# Side-chain swaps in a minibinder against CzcD

The target is the cobalt-zinc-cadmium resistance protein CzcD from Luteococcus.

Target sequence, possibly a single domain: MTTELPLANQSGGCGCGHEHEIEVPTLVAGQIPHAVRHGAIIGALGQLPSGGRMDLVAPHVPTPLLDQIEQLFPGVYSTQVIDPTPQAYRIRFTKA

Starting minibinder: SRISDPLMRGIVKMVFARIRVLLRAGRREEAMREYREIREFARRQGKEAIFEEEARAFFRALQ

Predicted structure:
Amino acid sequence: MTTELPLANQSGGCGCGHEHEIEVPTLVAGQIPHAVRHGAIIGALGQLPSGGRMDLVAPHVPTPLLDQIEQLFPGVYSTQVIDPTPQAYRIRFTKA
Amino acid sequence: SRISDPLMRGIVKMVFARIRVLLRAGRREEAMREYREIREFARRQGKEAIFEEEARAFFRALQ
Repeated sequence: MTTELPLANQSGGCGCGHEHEIEVPTLVAGQIPHAVRHGAIIGALGQLPSGGRMDLVAPHVPTPLLDQIEQLFPGVYSTQVIDPTPQAYRIRFTKA
Repeated sequence: SRISDPLMRGIVKMVFARIRVLLRAGRREEAMREYREIREFARRQGKEAIFEEEARAFFRALQ
């Protein structure tokens, strides 16, 4: 086995394995009222199933929020910045 | 696209958890603001029924 597919190693690799970005639930930070924005994002992440993904679109990488998420849920979420533009960042969360 | 029911429920549950903390800390104005804001957000997403279910559970547990 020289090169393996990059499926989730041994945990429940399924079918075709195509990641369709259209299927990933997306929150646009600016559409969430400021007063409840932080709680809303954390709450949305909390309801994800194992292996679930969610995107957050924001004008900047929300480093304080990302730090808080890691503190509250150590090792539970990984993040990836997708196709940043000068006006927006798309942060993809994957729940372990 | 619209936020799904499971996603909205998770959002609303967490905001109510924050509201409980604010009320216990005596920060009533902030709690009421978050309550109104999450209700309106749920309404705009077409999910007011989910908000009302969670609000009922919240008020029952407020004892």

All structures and binding outcomes here are computed predictions, untested by experiment.

## Helix 2 and the target loop around Pro33

The first mutant swaps Glu37 to Leu in the binder's second helix, and predicted affinity decreases sharply. The glutamate rests against target Pro33, whereas the leucine version has no reliable placement on the target. Leucine might seem a natural partner for a proline ring, but it gives up glutamate's charge and reach. The starting design remains the incumbent, the best design so far and the basis for the next mutant.

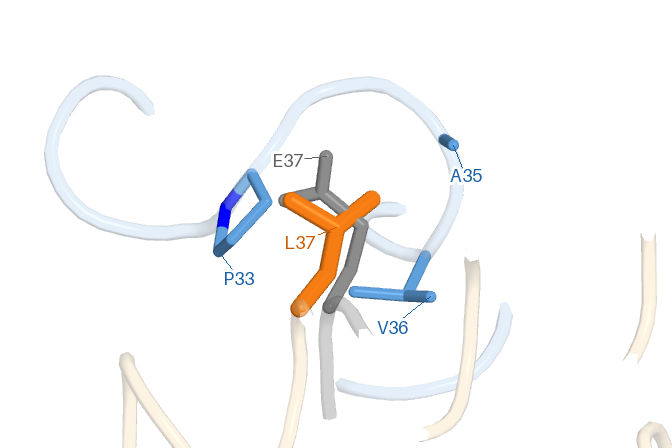
Glu37 to Leu, with the old side chain in gray, the new one in orange, and target Pro33, Ala35 and Val36 in blue. In every panel, a dashed line is a polar contact in that particular model; the text goes by what most predictions agree on, which may be fewer bonds.

One turn along the helix, Phe41 to Ile makes the modelled interface deteriorate badly. The phenyl ring lies across target Gln31, Ile32 and Pro33, and without it the binding mode becomes uncertain. Isoleucine is also hydrophobic, so greasiness alone seems insufficient.

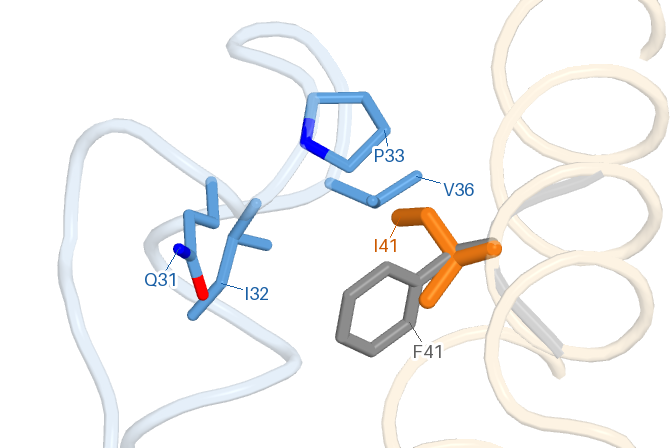
Phe41 to Ile, overlaid on the incumbent's pose beside target Gln31, Ile32, Pro33 and Val36.

Phe41 to Val is predicted to diminish binding greatly. No convincing complex emerges. Valine is shorter still, and probably cannot span the stretch from target Gln31 to Pro33 that the ring covers.

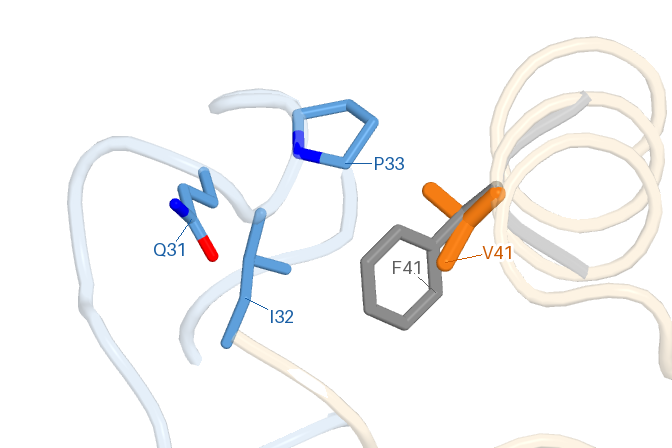
Phe41 to Val, superimposed on the incumbent's pose with target Gln31, Ile32 and Pro33.

With Ile38 to Phe, also in helix 2, predicted affinity decreases steeply. The isoleucine sits against target Val36, while the mutant cannot be placed with confidence. A rigid ring may be too bulky for a spot that suits a compact, branched side chain.

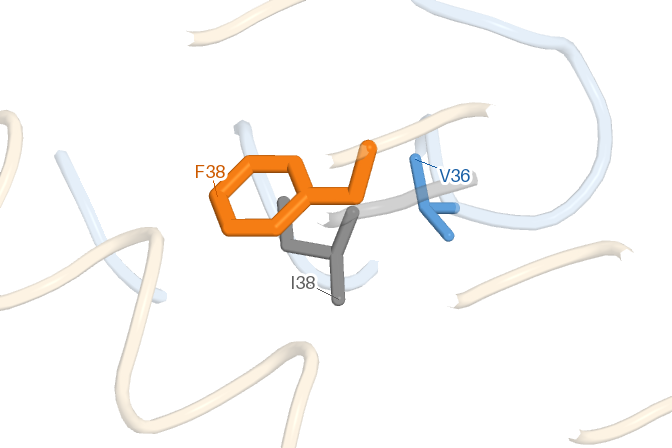
Ile38 to Phe next to target Val36.

Swapping Phe41 to Leu causes the modelled interface to deteriorate severely. The ring's contacts with target Gln31, Ile32 and Pro33 give way to an ill-defined complex. Leucine suits helices better than isoleucine or valine does, so the likely common problem is the loss of a broad, flat aromatic face.

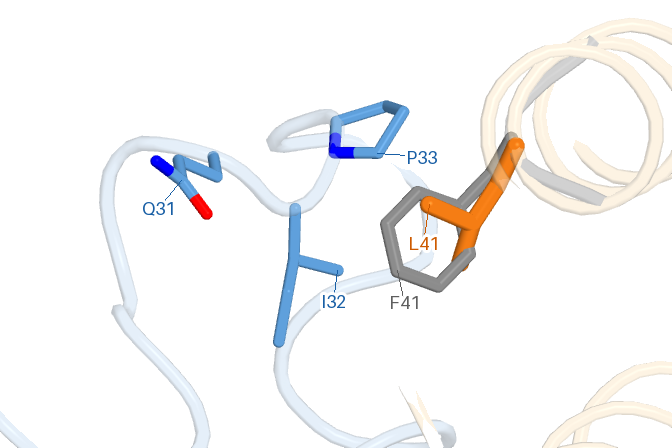
Phe41 to Leu, laid over the incumbent's pose near target Gln31, Ile32 and Pro33.

## Contacts near target Gln47 and Pro33

In the binder's first helix, Leu7 to Gln is predicted to diminish binding by a wide margin. Leucine nestles among target Leu27, Ala44 and Gln47, and the glutamine mutant finds no dependable position. A polar amide would probably shed water on this largely nonpolar patch and get little in return.

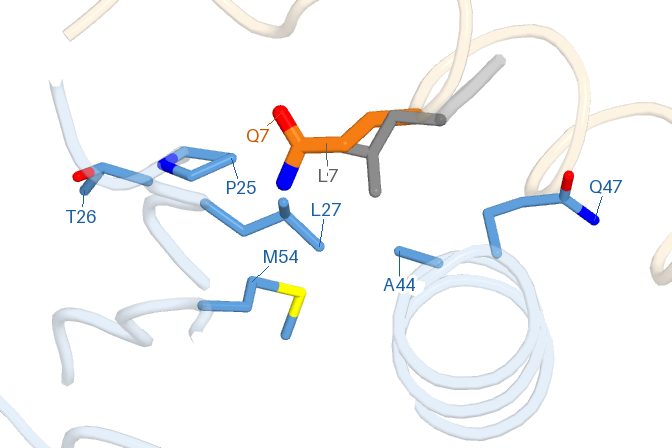
Leu7 to Gln among target residues including Pro25, Leu27, Ala44 and Gln47.

Back on helix 2, Glu37 to Met brings a large decrease in predicted affinity. Where glutamate meets target Pro33, methionine leaves the whole arrangement in doubt. Both a branched and a flexible hydrophobe fare poorly here, which suggests that the carboxylate itself matters.

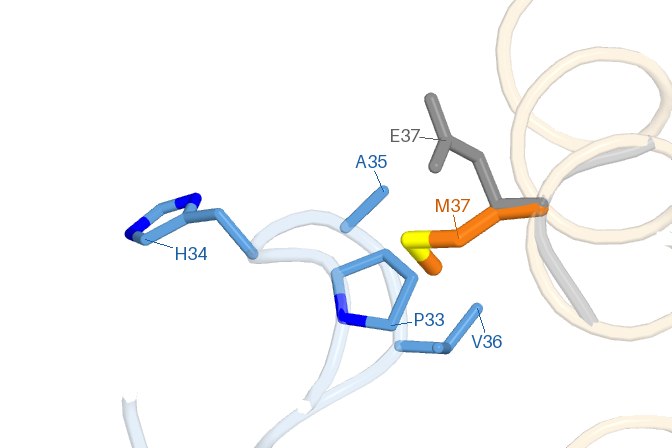
Glu37 to Met, overlaid on the incumbent's pose with target Pro33, His34, Ala35 and Val36.

## Helix 1 and the target helix around Gly43

The modelled interface deteriorates drastically on swapping Gly10 to Leu. This helix 1 glycine only grazes target Gly43, Ala44 and Gln47, yet with leucine there is no credible docking. Glycine's lack of a side chain may be what lets the binder and target helices approach so closely.

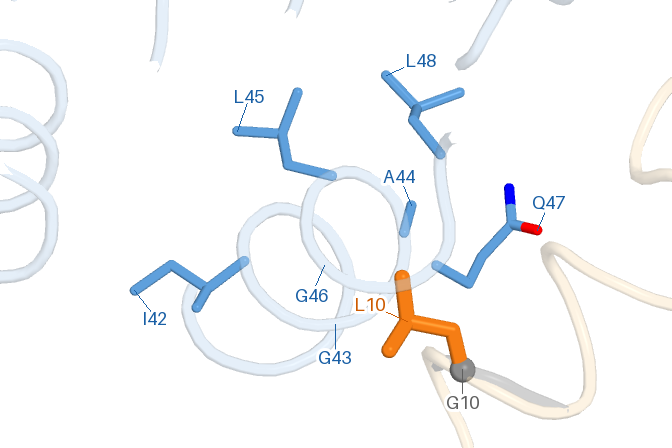
Gly10 to Leu, superimposed on the incumbent's pose along target Ile42 through Leu48.

A turn further along, Met14 to Gln is predicted to boost binding. Methionine lies over target Gly39 and Gly43, and glutamine keeps both contacts while also reaching target Ile42. Glycines leave a helix's polar backbone exposed, which may suit an amide of about methionine's length, although no hydrogen bond is seen. This mutant becomes the incumbent, and Gln14 is carried forward.

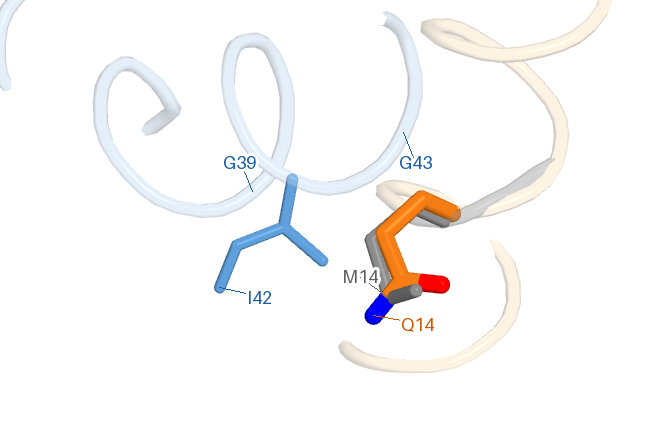
Met14 to Gln against target Gly39, Ile42 and Gly43.

Next door, Val15 to Leu makes predicted affinity decrease sharply. Valine touches target Val36, and leucine extends that to target Gly39 and Ala40, while binder Leu7 and Ile11 pick up target Leu27. However, binder Gln14, Arg33 and Ile38 lose their respective contacts with target Gly39, Ala35 and Val36. The longer side chain seems to gain local packing by shifting its neighbours out of place.

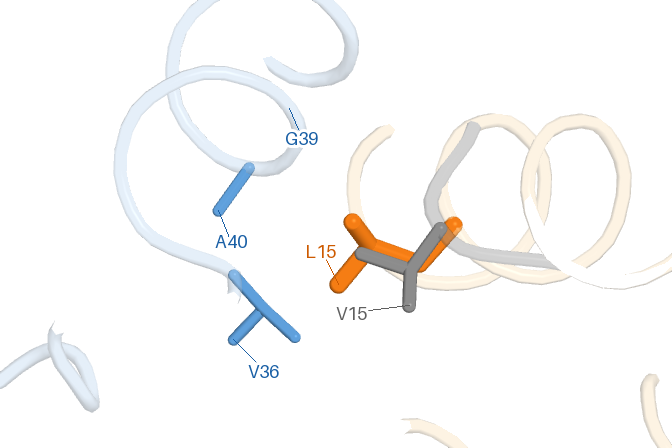
Val15 to Leu with target Val36, Gly39 and Ala40.

Gln14 to Trp is predicted to diminish binding heavily. Tryptophan meets the same target residues as glutamine, Gly39, Ile42 and Gly43, but binder Ile38 parts from target Val36. The large indole may prop the two proteins apart.

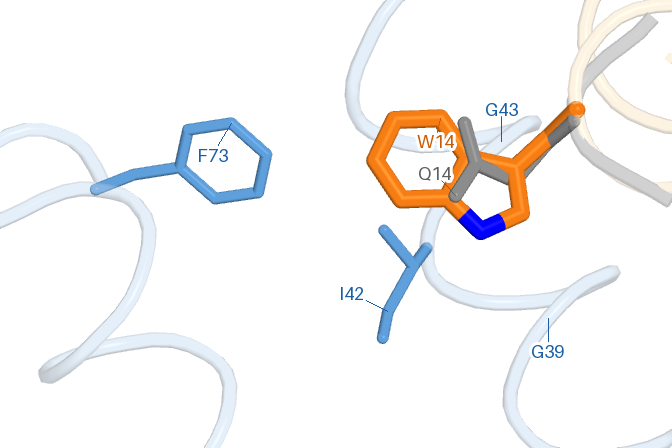
Gln14 to Trp near target Gly39, Ile42, Gly43 and Phe73.

When the swap is Ile11 to His, the modelled interface deteriorates greatly. In the incumbent, this helix 1 isoleucine covers target Ala40 and Ala44, whereas the mutant has no trustworthy bound position. The alanines' methyl groups offer a polar imidazole no hydrogen-bond partner, which may be part of the cost.

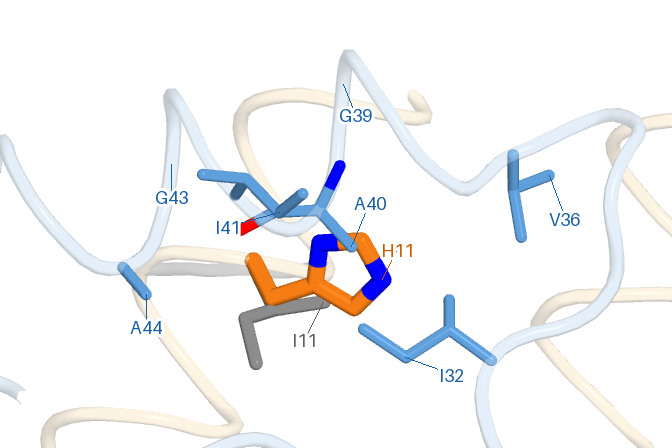
Ile11 to His, laid over the incumbent's pose among target residues including Val36, Ala40 and Ala44.

Predicted affinity decreases with Gln14 to Ser, though less than with tryptophan. Serine forms a hydrogen bond to the backbone of target Gly39, but gives up glutamine's packing across target Gly39, Ile42 and Gly43. The new bond apparently does not repay the lost coverage, and Gln14 stays.

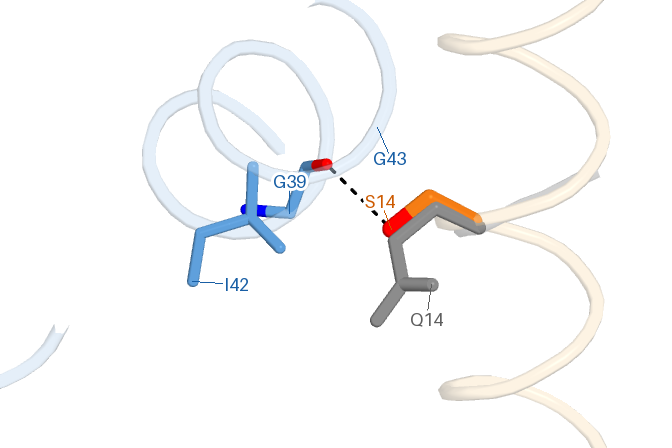
Gln14 to Ser beside target Gly39, Ile42 and Gly43.

Gly10 to Leu, now tried alongside Gln14, is predicted to diminish binding severely. The glycine makes only glancing contact with target Gly43 and Gln47, and leucine again leaves the complex unresolved. The same result in both backgrounds supports the idea that there is little room here.

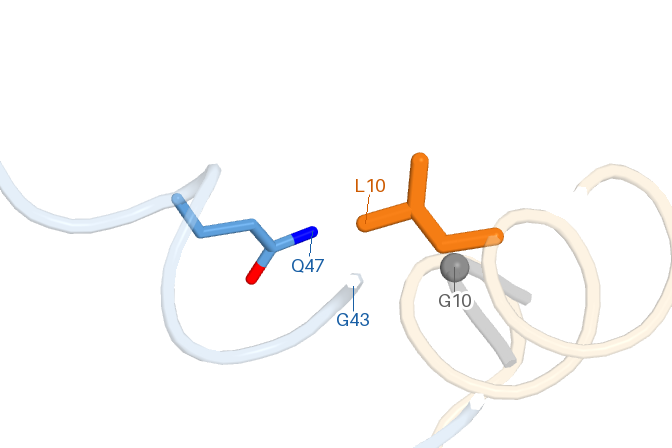
Gly10 to Leu with target Gly43 and Gln47.

Swapping Ile11 to Trp produces a steep decrease in predicted affinity. Isoleucine's fit over target Ala40 and Ala44 is replaced by no clear binding mode. Tryptophan offers ample hydrophobic surface, so its size and shape are the likelier obstacles.

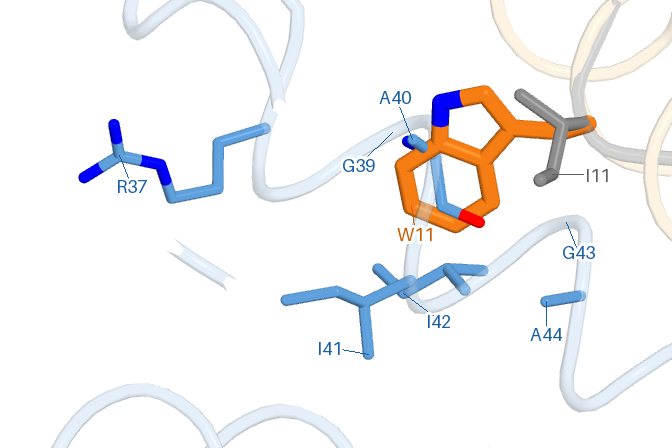
Ile11 to Trp, overlaid on the incumbent's pose with target Arg37 and Gly39 through Ala44.

## The binder's N-terminal region and target Leu27, Ala44 and Gln47

Near the start of helix 1, Pro6 to Thr makes the modelled interface improve. Both residues merely brush target Gln47, so their own contacts do not explain the result. The neighbouring binder Leu7 gains a contact with target Pro25, perhaps because removing proline's rigid ring lets the end of the helix settle differently. The new incumbent carries Thr6 and Gln14.

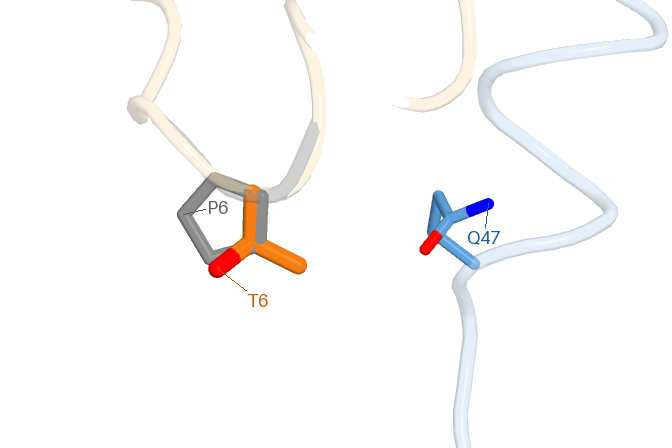
Pro6 to Thr beside target Gln47.

Ile11 to Leu is predicted to diminish binding drastically. Isoleucine sits on target Ala40 and Ala44, but its isomer yields no reliable complex. The two share size and hydrophobicity and differ in where they branch. Taken with histidine and tryptophan, this points to a need for isoleucine's particular shape.

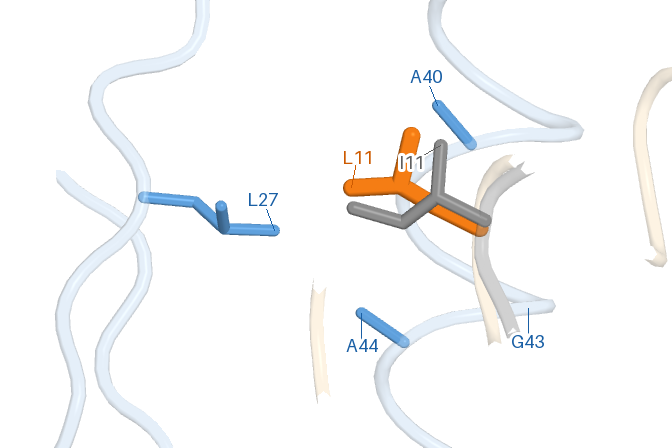
Ile11 to Leu among target Leu27, Ala40, Gly43 and Ala44.

In the loop before helix 1, Ile3 to Met causes predicted affinity to decrease. Either side chain leans on target Leu27, but in the mutant binder Leu7 loses target Pro25, and binder Glu37 loses a contact that the incumbent makes with target Val36. A swap at the edge may thus alter how the whole binder sits. Ile3 is kept.

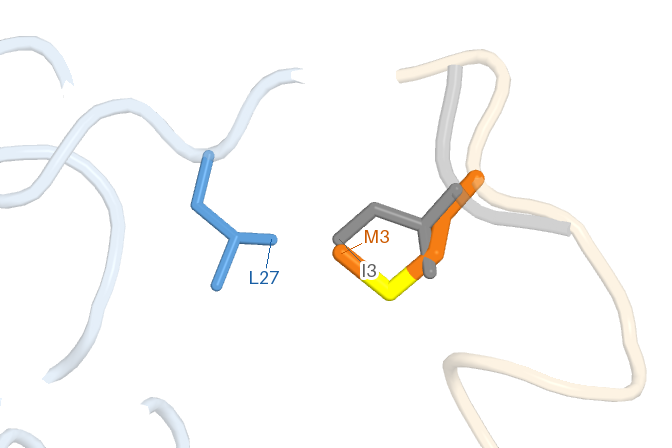
Ile3 to Met against target Leu27.

## Helix 2 at target Gln31 and Ile32

With Phe41 to Tyr, predicted affinity increases. Tyrosine keeps the ring's contacts with target Gln31, Ile32 and Pro33, while binder Arg33 loses touch with target Ala35. Unlike isoleucine, valine and leucine, it preserves the aromatic face, which probably explains why it is tolerated. The contacts do not show why the added hydroxyl helps. Tyr41 joins the incumbent.

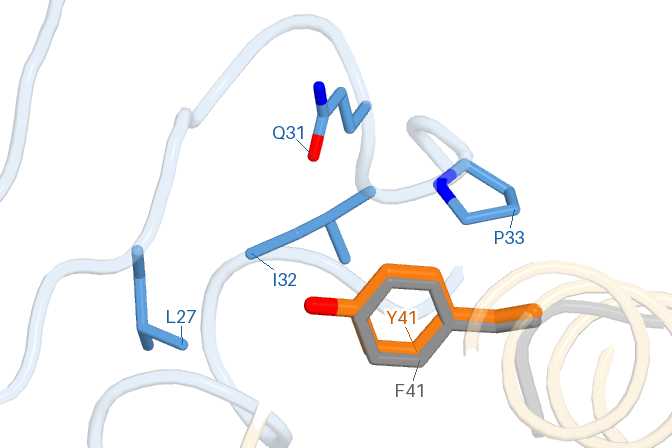
Phe41 to Tyr with target Leu27, Gln31, Ile32 and Pro33.

## The whole interface

The best design overall combines Pro6 to Thr, Met14 to Gln and Phe41 to Tyr. Its modelled interface improves greatly on the starting one and is predicted with confidence.

Final sequence: SRISDTLMRGIVKQVFARIRVLLRAGRREEAMREYREIREYARRQGKEAIFEEEARAFFRALQ

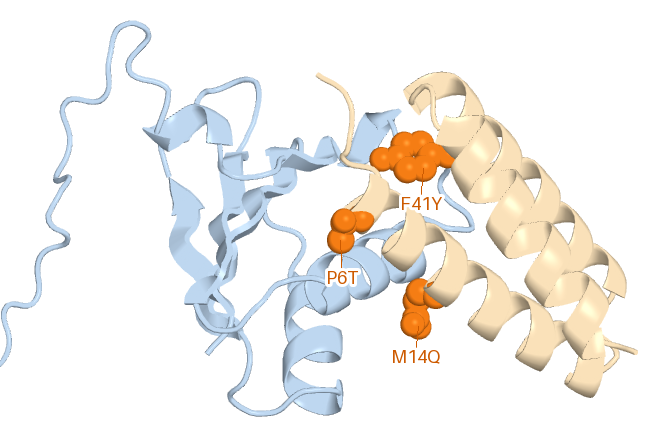
The final complex, with the target in pale blue, the binder in pale orange, and the swapped side chains Thr6, Gln14 and Tyr41 as orange spheres.

Against the glycine- and alanine-rich face of the target helix, the predictions favor a close and precisely sized fit. Binder position 11 does best as isoleucine over target Ala40 and Ala44, with glycine retained at position 10. Position 14 prefers glutamine, polar and slender but long enough to cover target Gly39, Ile42 and Gly43. Toward the binder's N-terminus, the favored residues are Ile3 on target Leu27, Thr6 on target Gln47, and a hydrophobic Leu7 among target Pro25, Ala44 and Gln47.

Along the target loop, the predictions favor an aromatic ring at binder position 41, with tyrosine the best of those tried. Binder Val15, Glu34 and Ile38 gather around target Val36. Binder Glu37 is best left as glutamate: in the final model it touches target Pro33 and Val36 and hydrogen-bonds to the backbone of target Ala35, which may explain why nonpolar replacements fare so poorly.

The swaps to avoid, by these predictions, are added bulk at binder positions 10, 11, 14, 15 and 38, a short side chain at 14, a polar one at 7, a nonpolar one at 37, and loss of the ring at 41. Even conservative replacements of Ile3 and Ile11 cost predicted affinity, which suggests that this target is sensitive to a side chain's shape as well as its hydrophobicity.